Scientist: The target is a low-complexity protein from Cyanophyceae: MDAKEFLQIYRTGRKVFSNAALVGVDLQAIDLHKVDFSHALMSKANLANAKLCRANLTGADLSYANLNSADLHRANLRHANLKGADLRKADLRGADLRGANLSWANLQEALFDGAQMTNANLYNAKT

The starting nanobody, numbered sequentially along its chain, is: QVQLQESGGGLVQAGGSLRLSCAASGNIRRLSLMGWYRQAPGKEREFVAAILRSGDTSYADSVKGRFTISRDNAKNTVYLQMNSLKPEDTAVYYCASLNGGYWGQGTQVTVSS

Computed backbone of the complex, before any changes:
């Protein structure tokens, strides 16, 4: 589904988009707080400045996504694929990153206070 | 601005131990995710271990059970205790502030057989 399709459904108040096909969609700066994107296919998505606080991103494919300055405060990112993601200036305070793949991710200026990251993969994280 | 200074590297026999230290100064917000990476000659830099200010840790599979990362938040210092060293652990070890984008200059660890 493209961004226009997604937003039409989302504006009805639907919050559950588990397993959704959202590759490369542009949702920058959209308020997506508490959305359920568990297991969603979101590689290369533009989520810059998106509000994803308390979102469920468990097992989501966010590889190479733009998450620059995204609000991921208390988001659930367990086992999410964030390989190569741009997380510069992202707010990850209180986020659950256990088992997440952060290989090649750019973490510059991200906030991590209260986050959990047991078994996260940090191979060649960009700094 | 953050400055990172590694120490504790050296030459050690296989099976031996070393403890690396990384003294950090600067913006405390940028020191929340600290880690160790290593690079052997002719190889890509690889992740070794990371630690959050809270003490939560992550390790590369190749070092689990042998290496322990720890930190002293009052001293802004991160440690890597390396036990049961093998020749394949020979590398330059770099301290990093992953969320600050800062790297130390590296300290050489050489493990002889």
């Amino acid at each position: 589904m493209d961004a226009k399709e997604f937003l039409q459904i989302y504006r009805t108040g639907r919050k559950v988009f588990s397993n959704a096909a959202l590759v490369g969609v542009d949702l920058q700066a959209i308020d997506l707080h508490k959305v359920d994107f568990s297991h969603a296919l979101m590689s290369k998505a533009n989520l810059a400045n998106a509000k994803l606080c308390r979102a469920n991103l468990t097992g989501a494919d966010l590889s190479y996504a733009n998450l620059n300055s995204a609000d991921l405060h208390r988001a659930n990112l367990r086992h999410a694929n964030l390989k190569g993601a741009d997380l510069r200036k992202a707010d990850l305070r209180g986020a659950d990153l256990r088992g997440a793949n952060l290989s090649w991710a750019n973490l510059q200026e991200a906030l991590f206070d209260g986050a959990q990251m047991t078994n996260a993969n940090l191979y060649n994280a960009k700094t | 601005q953050v400055q990172l200074q590694e120490s504790g590297g050296g030459l050690v026999q296989a099976g031996g131990s070393l403890r690396l230290s990384c003294a950090a100064s600067g913006n405390i917000r940028r020191l929340s995710l600290m880690g160790w990476y290593r690079q052997a000659p002719g190889k890509e830099r690889e992740f070794v271990a990371a630690i959050l200010r809270s003490g939560d840790t992550s390790y590369a599979d190749s070092v689990k059970g042998r290496f322990t990362i720890s930190r002293d938040n009052a001293k802004n210092t991160v440690y890597l205790q390396m036990n049961s060293l093998k020749p394949e652990d020979t590398a330059v070890y770099y301290c990093a502030s992953l969320n600050g984008g800062y790297w130390g200059q590296g300290t050489q660890v050489t493990v002889s057989s």

Colleague: All structures and binding effects discussed here are inferred by computation, not measured.

Scientist: What does the first trial, I51V in the binder's CDR2, do?

Colleague: It performs about as well as the starting design in silico. Isoleucine and valine both only graze the target's Met117, so the lost methyl group probably matters little. The starting design remains the current lead.

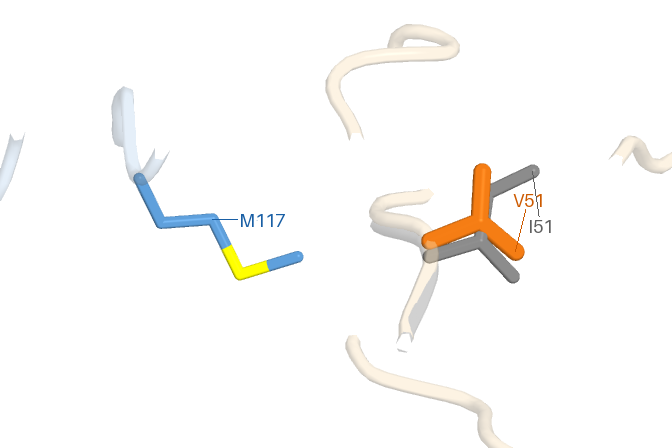
I51V beside target Met117, with the old side chain gray, the new one orange and target residues blue. In every panel, a dashed line is a polar contact in that particular model; the text goes by what most predictions agree on, which may be fewer bonds.

Scientist: What about L98I in CDR3?

Colleague: It roughly ties the current lead and is not kept. Leu98 rests against the target's Leu122, whereas isoleucine just brushes target Leu107, Ala125 and Lys126. That particular contact with Leu122 seems dispensable.

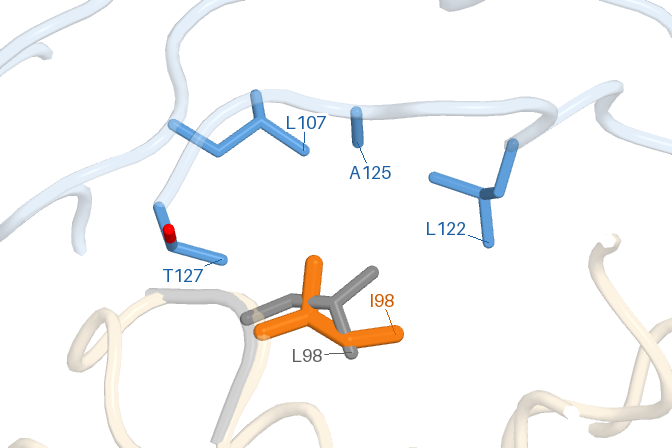
L98I with target Leu107, Leu122, Ala125 and Thr127.

Scientist: And I51R together with G101A in CDR3?

Colleague: The pair greatly underperforms the current lead in silico. Ile51 lightly touches target Met117, and Gly101 skims target Gln108 and Thr127, but the variant has no reliable predicted placement. A bulky charge or a stiffer loop could be responsible.

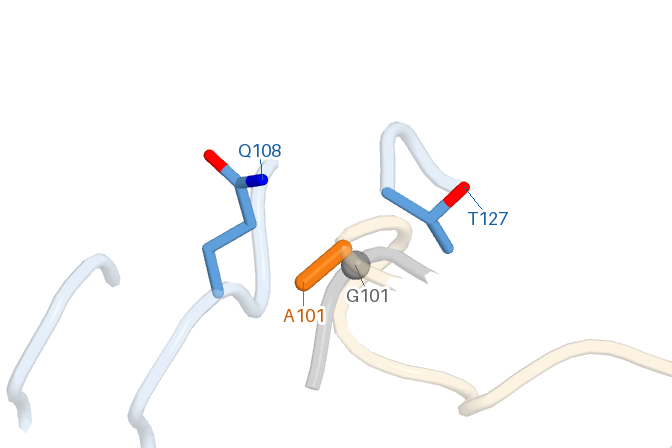
G101A overlaid on the earlier pose, near target Gln108 and Thr127.

Scientist: How does R29S in CDR1 fare?

Colleague: It comes out about level, so the current lead stays. Arg29 lies against the target's Leu111, while the shorter serine makes no lasting contact, suggesting that this packing adds little.

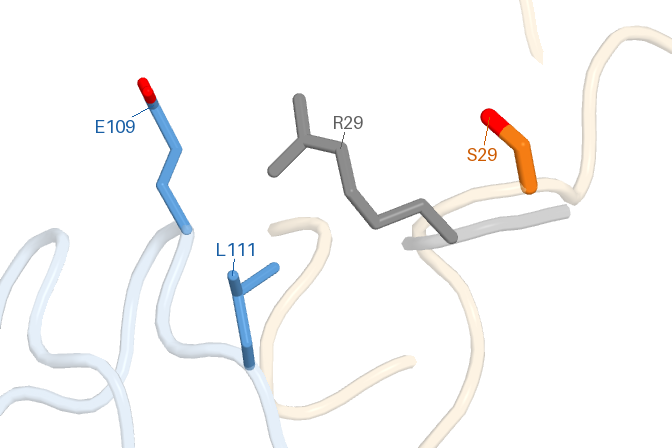
R29S with target Glu109 and Leu111.

Scientist: What happens with R30P in CDR1 and S97I in CDR3?

Colleague: This variant underperforms in silico. In the current lead, Arg30 forms a salt bridge with target Glu109, and Ser97 has no consistent target contact. The new contacts are uncertain. Proline removes the charge and constrains the backbone, while isoleucine adds bulk, so either might contribute.

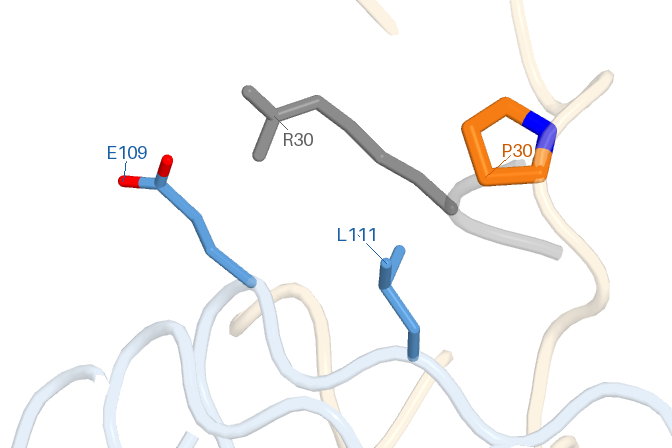
R30P overlaid on the earlier pose, near target Glu109 and Leu111.

Scientist: What does N99F do in CDR3?

Colleague: It underperforms by a wide margin in silico. Asn99 hydrogen-bonds backbone to backbone with target Glu109, bonds to the backbone of target Ala110 and leans on target Phe112. The variant cannot be placed with confidence. Phenylalanine's ring lacks asparagine's hydrogen-bonding groups and may crowd this close approach.

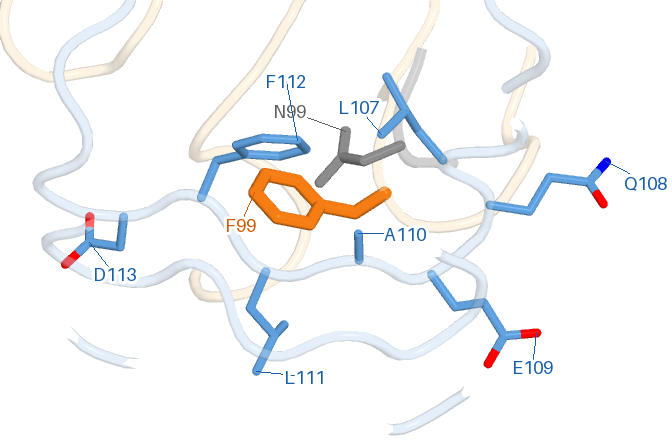
N99F beside the target stretch from Leu107 to Asp113.

Scientist: And S32A with L33F, both in CDR1?

Colleague: Together they underperform the current lead in silico. Ser32 only grazes target Phe112 and Asp113, while Leu33 nestles against target Phe112 and Met117. No dependable pose emerges for the variant. A rigid ring may fit that hydrophobic patch poorly, though the serine's loss could also matter.

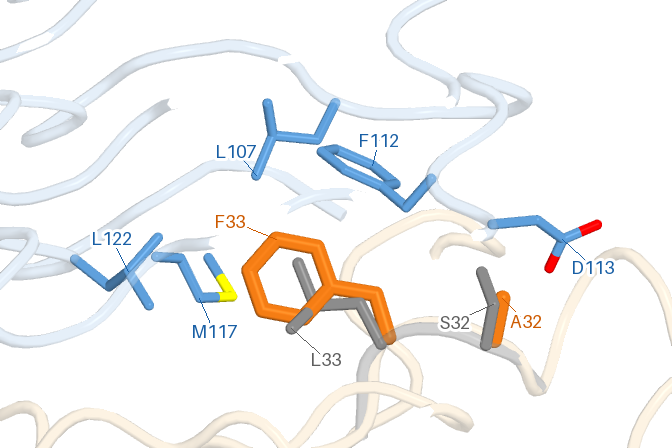
S32A and L33F with target Phe112, Asp113, Met117 and nearby residues.

Scientist: What comes of N99P?

Colleague: In silico it underperforms heavily, and its binding geometry is unresolved. Proline has neither a backbone NH nor a side-chain amide, so it probably disrupts the bonding to target Glu109 and Ala110. Both replacements tried here remove the amide, which may be their shared problem.

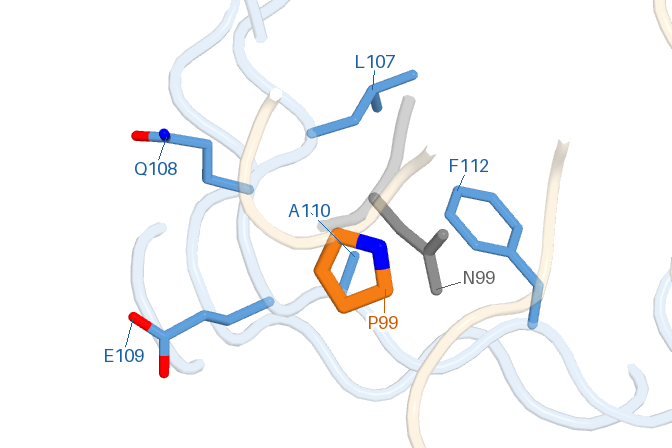
N99P overlaid on the earlier pose, near target Glu109, Ala110 and Phe112.

Scientist: How about A50D in CDR2 with G101A?

Colleague: That combination greatly underperforms in silico. Ala50 just reaches target Met117 and Leu122, and Gly101 has only glancing contacts. The variant's placement is uncertain, but aspartate could put a charge in greasy surroundings. G101A also appeared alongside I51R, so it might account for both results.

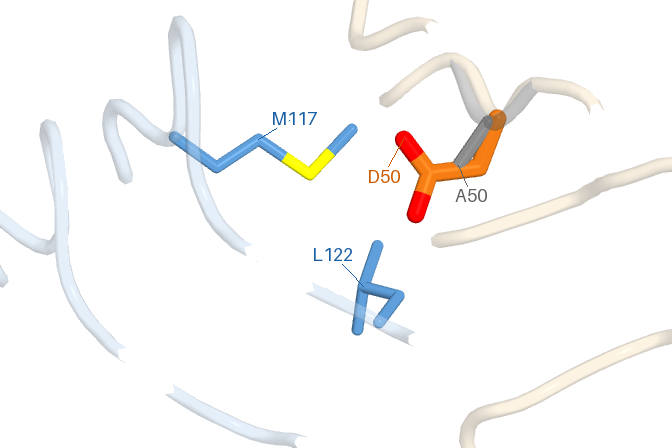
A50D overlaid on the earlier pose, near target Met117 and Leu122.

Scientist: What is the result of L52F in CDR2?

Colleague: It underperforms the current lead severely in silico. Leu52 fits against the target's Phe112, Ala115 and Met117, and no trustworthy arrangement is found with phenylalanine. Both side chains are hydrophobic, so size or shape is the likely difficulty.

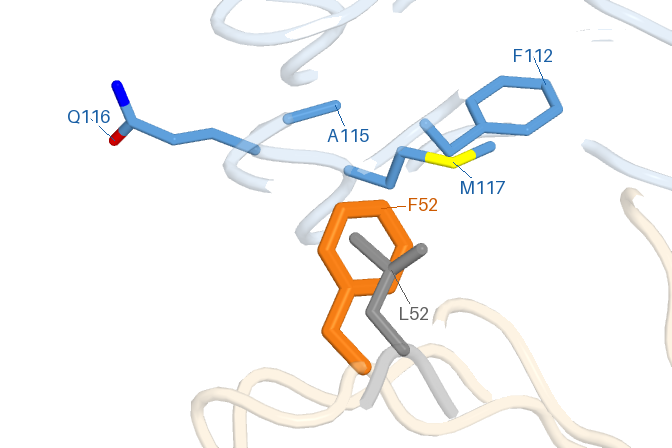
L52F with target Phe112, Ala115, Gln116 and Met117.

Scientist: And L52I with D56S, in the same loop?

Colleague: This pair outperforms in silico and becomes the current lead. Ile52 keeps leucine's packing against target Phe112, Ala115 and Met117. Ser56 retains aspartate's hydrogen bond to the Met117 backbone but drops the one to target Thr118. Elsewhere, binder Ser54 gains a bond to the backbone of target Gly114, and binder Glu46 loses its packing against target Tyr123. Different branching and a smaller, neutral side chain may help the loop settle, but neither replacement can be credited alone.

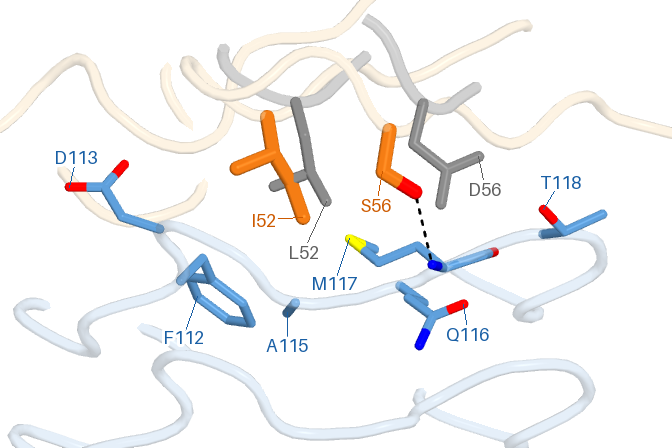
L52I and D56S with target Phe112, Ala115, Met117, Thr118 and their neighbors.

Scientist: What do S54G and S58I do in CDR2?

Colleague: They greatly underperform the new current lead in silico. Ser54 and Ser58 hydrogen-bond to the target backbone at Gly114 and Ala120, respectively. The variant has no convincing pose, and since both replacements remove a hydroxyl, lost hydrogen bonding is a plausible cause.

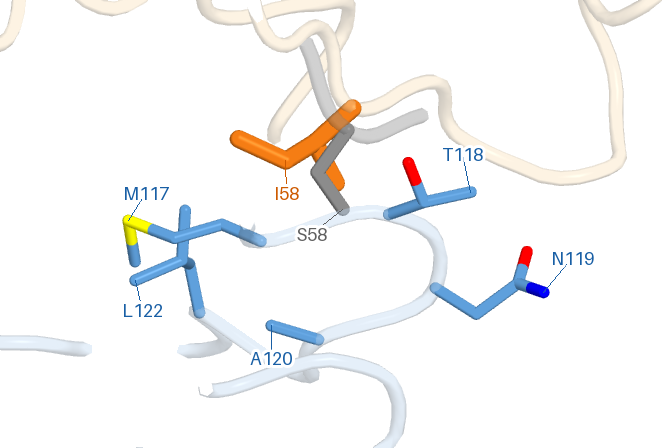
S58I with target Met117, Thr118, Asn119, Ala120 and Leu122.

Scientist: How does S32H turn out?

Colleague: By a large margin, it underperforms in silico. Ser32 now skims target Ala110, Phe112 and Asp113, whereas histidine brushes only Asp113. The binder's framework Trp103 also loses its packing against target Thr127. These modest changes do not explain so large a drop.

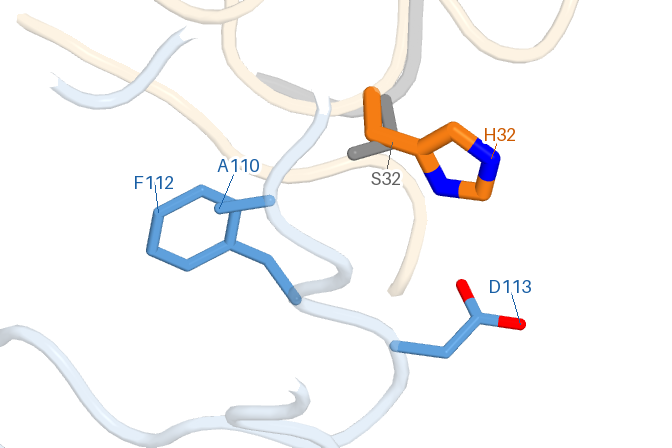
S32H with target Ala110, Phe112 and Asp113.

Scientist: What about T57N and S58Y in CDR2?

Colleague: The variant underperforms sharply in silico. Thr57 lightly touches target Met117 and Thr118, and Ser58 bonds to target Ala120, but their successors cannot be positioned reliably. Both trials that enlarge residue 58 fare poorly, hinting at limited room, although each includes another replacement.

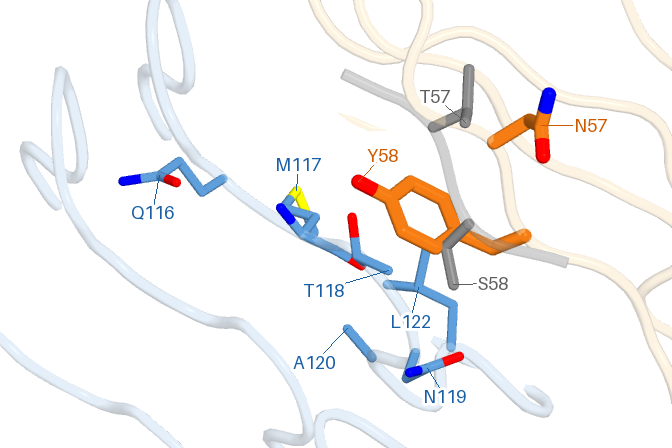
T57N and S58Y with target Gln116 through Ala120, and Leu122.

Scientist: And S54T?

Colleague: It outperforms the current lead in silico and is carried forward with L52I and D56S. Threonine preserves the hydrogen bond to the target's Gly114 backbone and adds packing against target Asp113 and Gly114, plausibly through its extra methyl group. Binder Arg53 gains a salt bridge with Asp113, while binder Arg30 loses its bridge to target Glu109. The closer CDR2 fit appears to outweigh that loss.

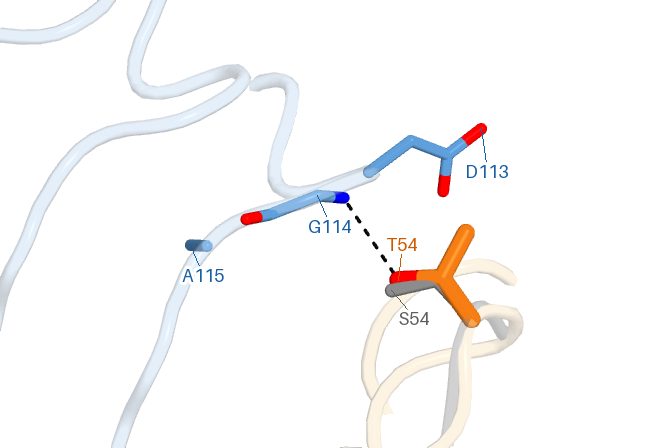
S54T with target Asp113, Gly114 and Ala115.

Scientist: What happens when L33F is paired with G100A in CDR3?

Colleague: In silico, the pair greatly underperforms the current lead. Leu33 sits against target Phe112 and Met117, Gly100 grazes target Gln108, and the variant's contacts are unresolved. Both trials containing L33F lose ground, consistent with crowding by the ring, but alanine might also restrict CDR3.

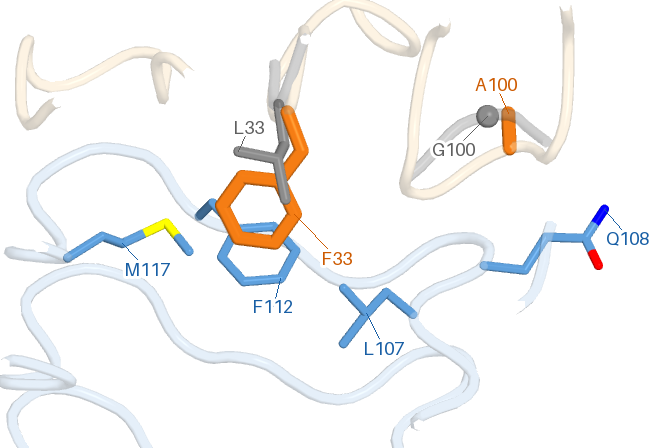
L33F and G100A overlaid on the earlier pose, near target Leu107, Gln108, Phe112 and Met117.

Scientist: How do S58A and L98G fare?

Colleague: They underperform heavily in silico. In the current lead, Ser58 rests on target Met117 and bonds to the Ala120 backbone, while Leu98 only brushes target Leu107, Gln108, Ala125 and Lys126. No reliable complex is predicted for the variant. Crowding cannot explain an effect of alanine, but every replacement tried at 58 removes serine's closely held hydroxyl. That is a possible common cause, though glycine at 98 may also loosen CDR3.

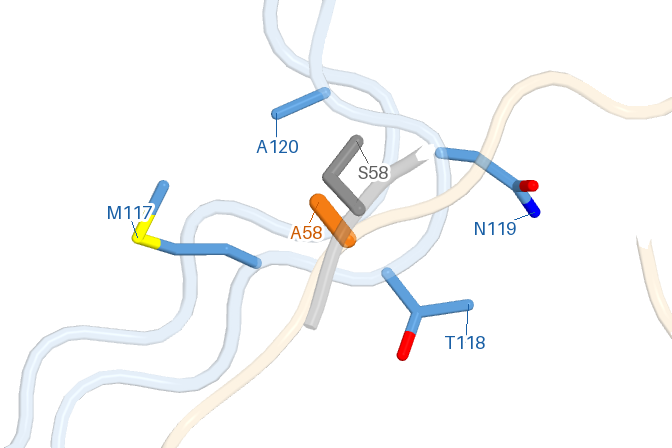
S58A with target Met117, Thr118, Asn119 and Ala120.

Scientist: Which design is best overall?

Colleague: The one carrying L52I, S54T and D56S, which far outperforms the start in silico and has a confidently predicted interface: QVQLQESGGGLVQAGGSLRLSCAASGNIRRLSLMGWYRQAPGKEREFVAAIIRTGSTSYADSVKGRFTISRDNAKNTVYLQMNSLKPEDTAVYYCASLNGGYWGQGTQVTVSS

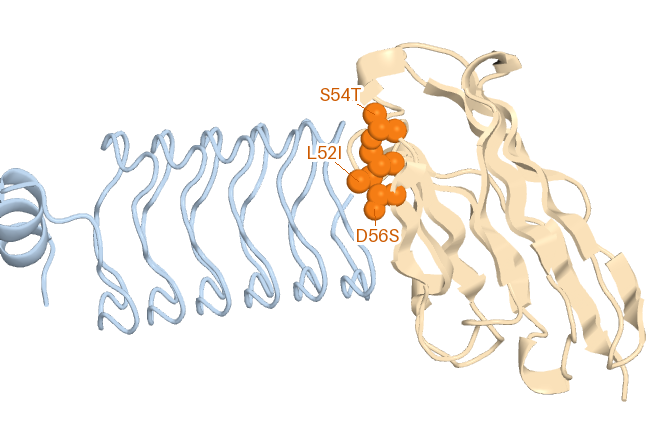
The final complex, with the target pale blue, the binder pale orange and the side chains changed by L52I, S54T and D56S as orange spheres.

Scientist: So what does this target want from a binder?

Colleague: The predictions favor hydrophobic packing combined with hydrogen bonds to the backbone of the target's C-terminal loops. The binder's aliphatic Leu33 and Ile52 cover target Phe112 and Met117. Its small polar Thr54, Ser56 and Ser58 bond to the target backbone at Gly114, Met117 and Ala120, and its Asn99 does so at Glu109 and Ala110. Around these, binder Arg53 and Ser32 engage target Asp113, while framework Tyr37, Phe47 and Glu44 meet target Leu122 and Tyr123.

The clearest things to avoid, judging by single replacements, are phenylalanine at binder position 52, histidine at 32, and phenylalanine or proline at 99. Paired replacements argue more tentatively for keeping Leu33, Ser58 and the CDR3 glycines at 100 and 101, and for leaving 50 and 51 uncharged. R29S, I51V and L98I are tolerated without benefit. The predicted gains come from modest CDR2 changes that preserve its packing and its bonds to the target backbone.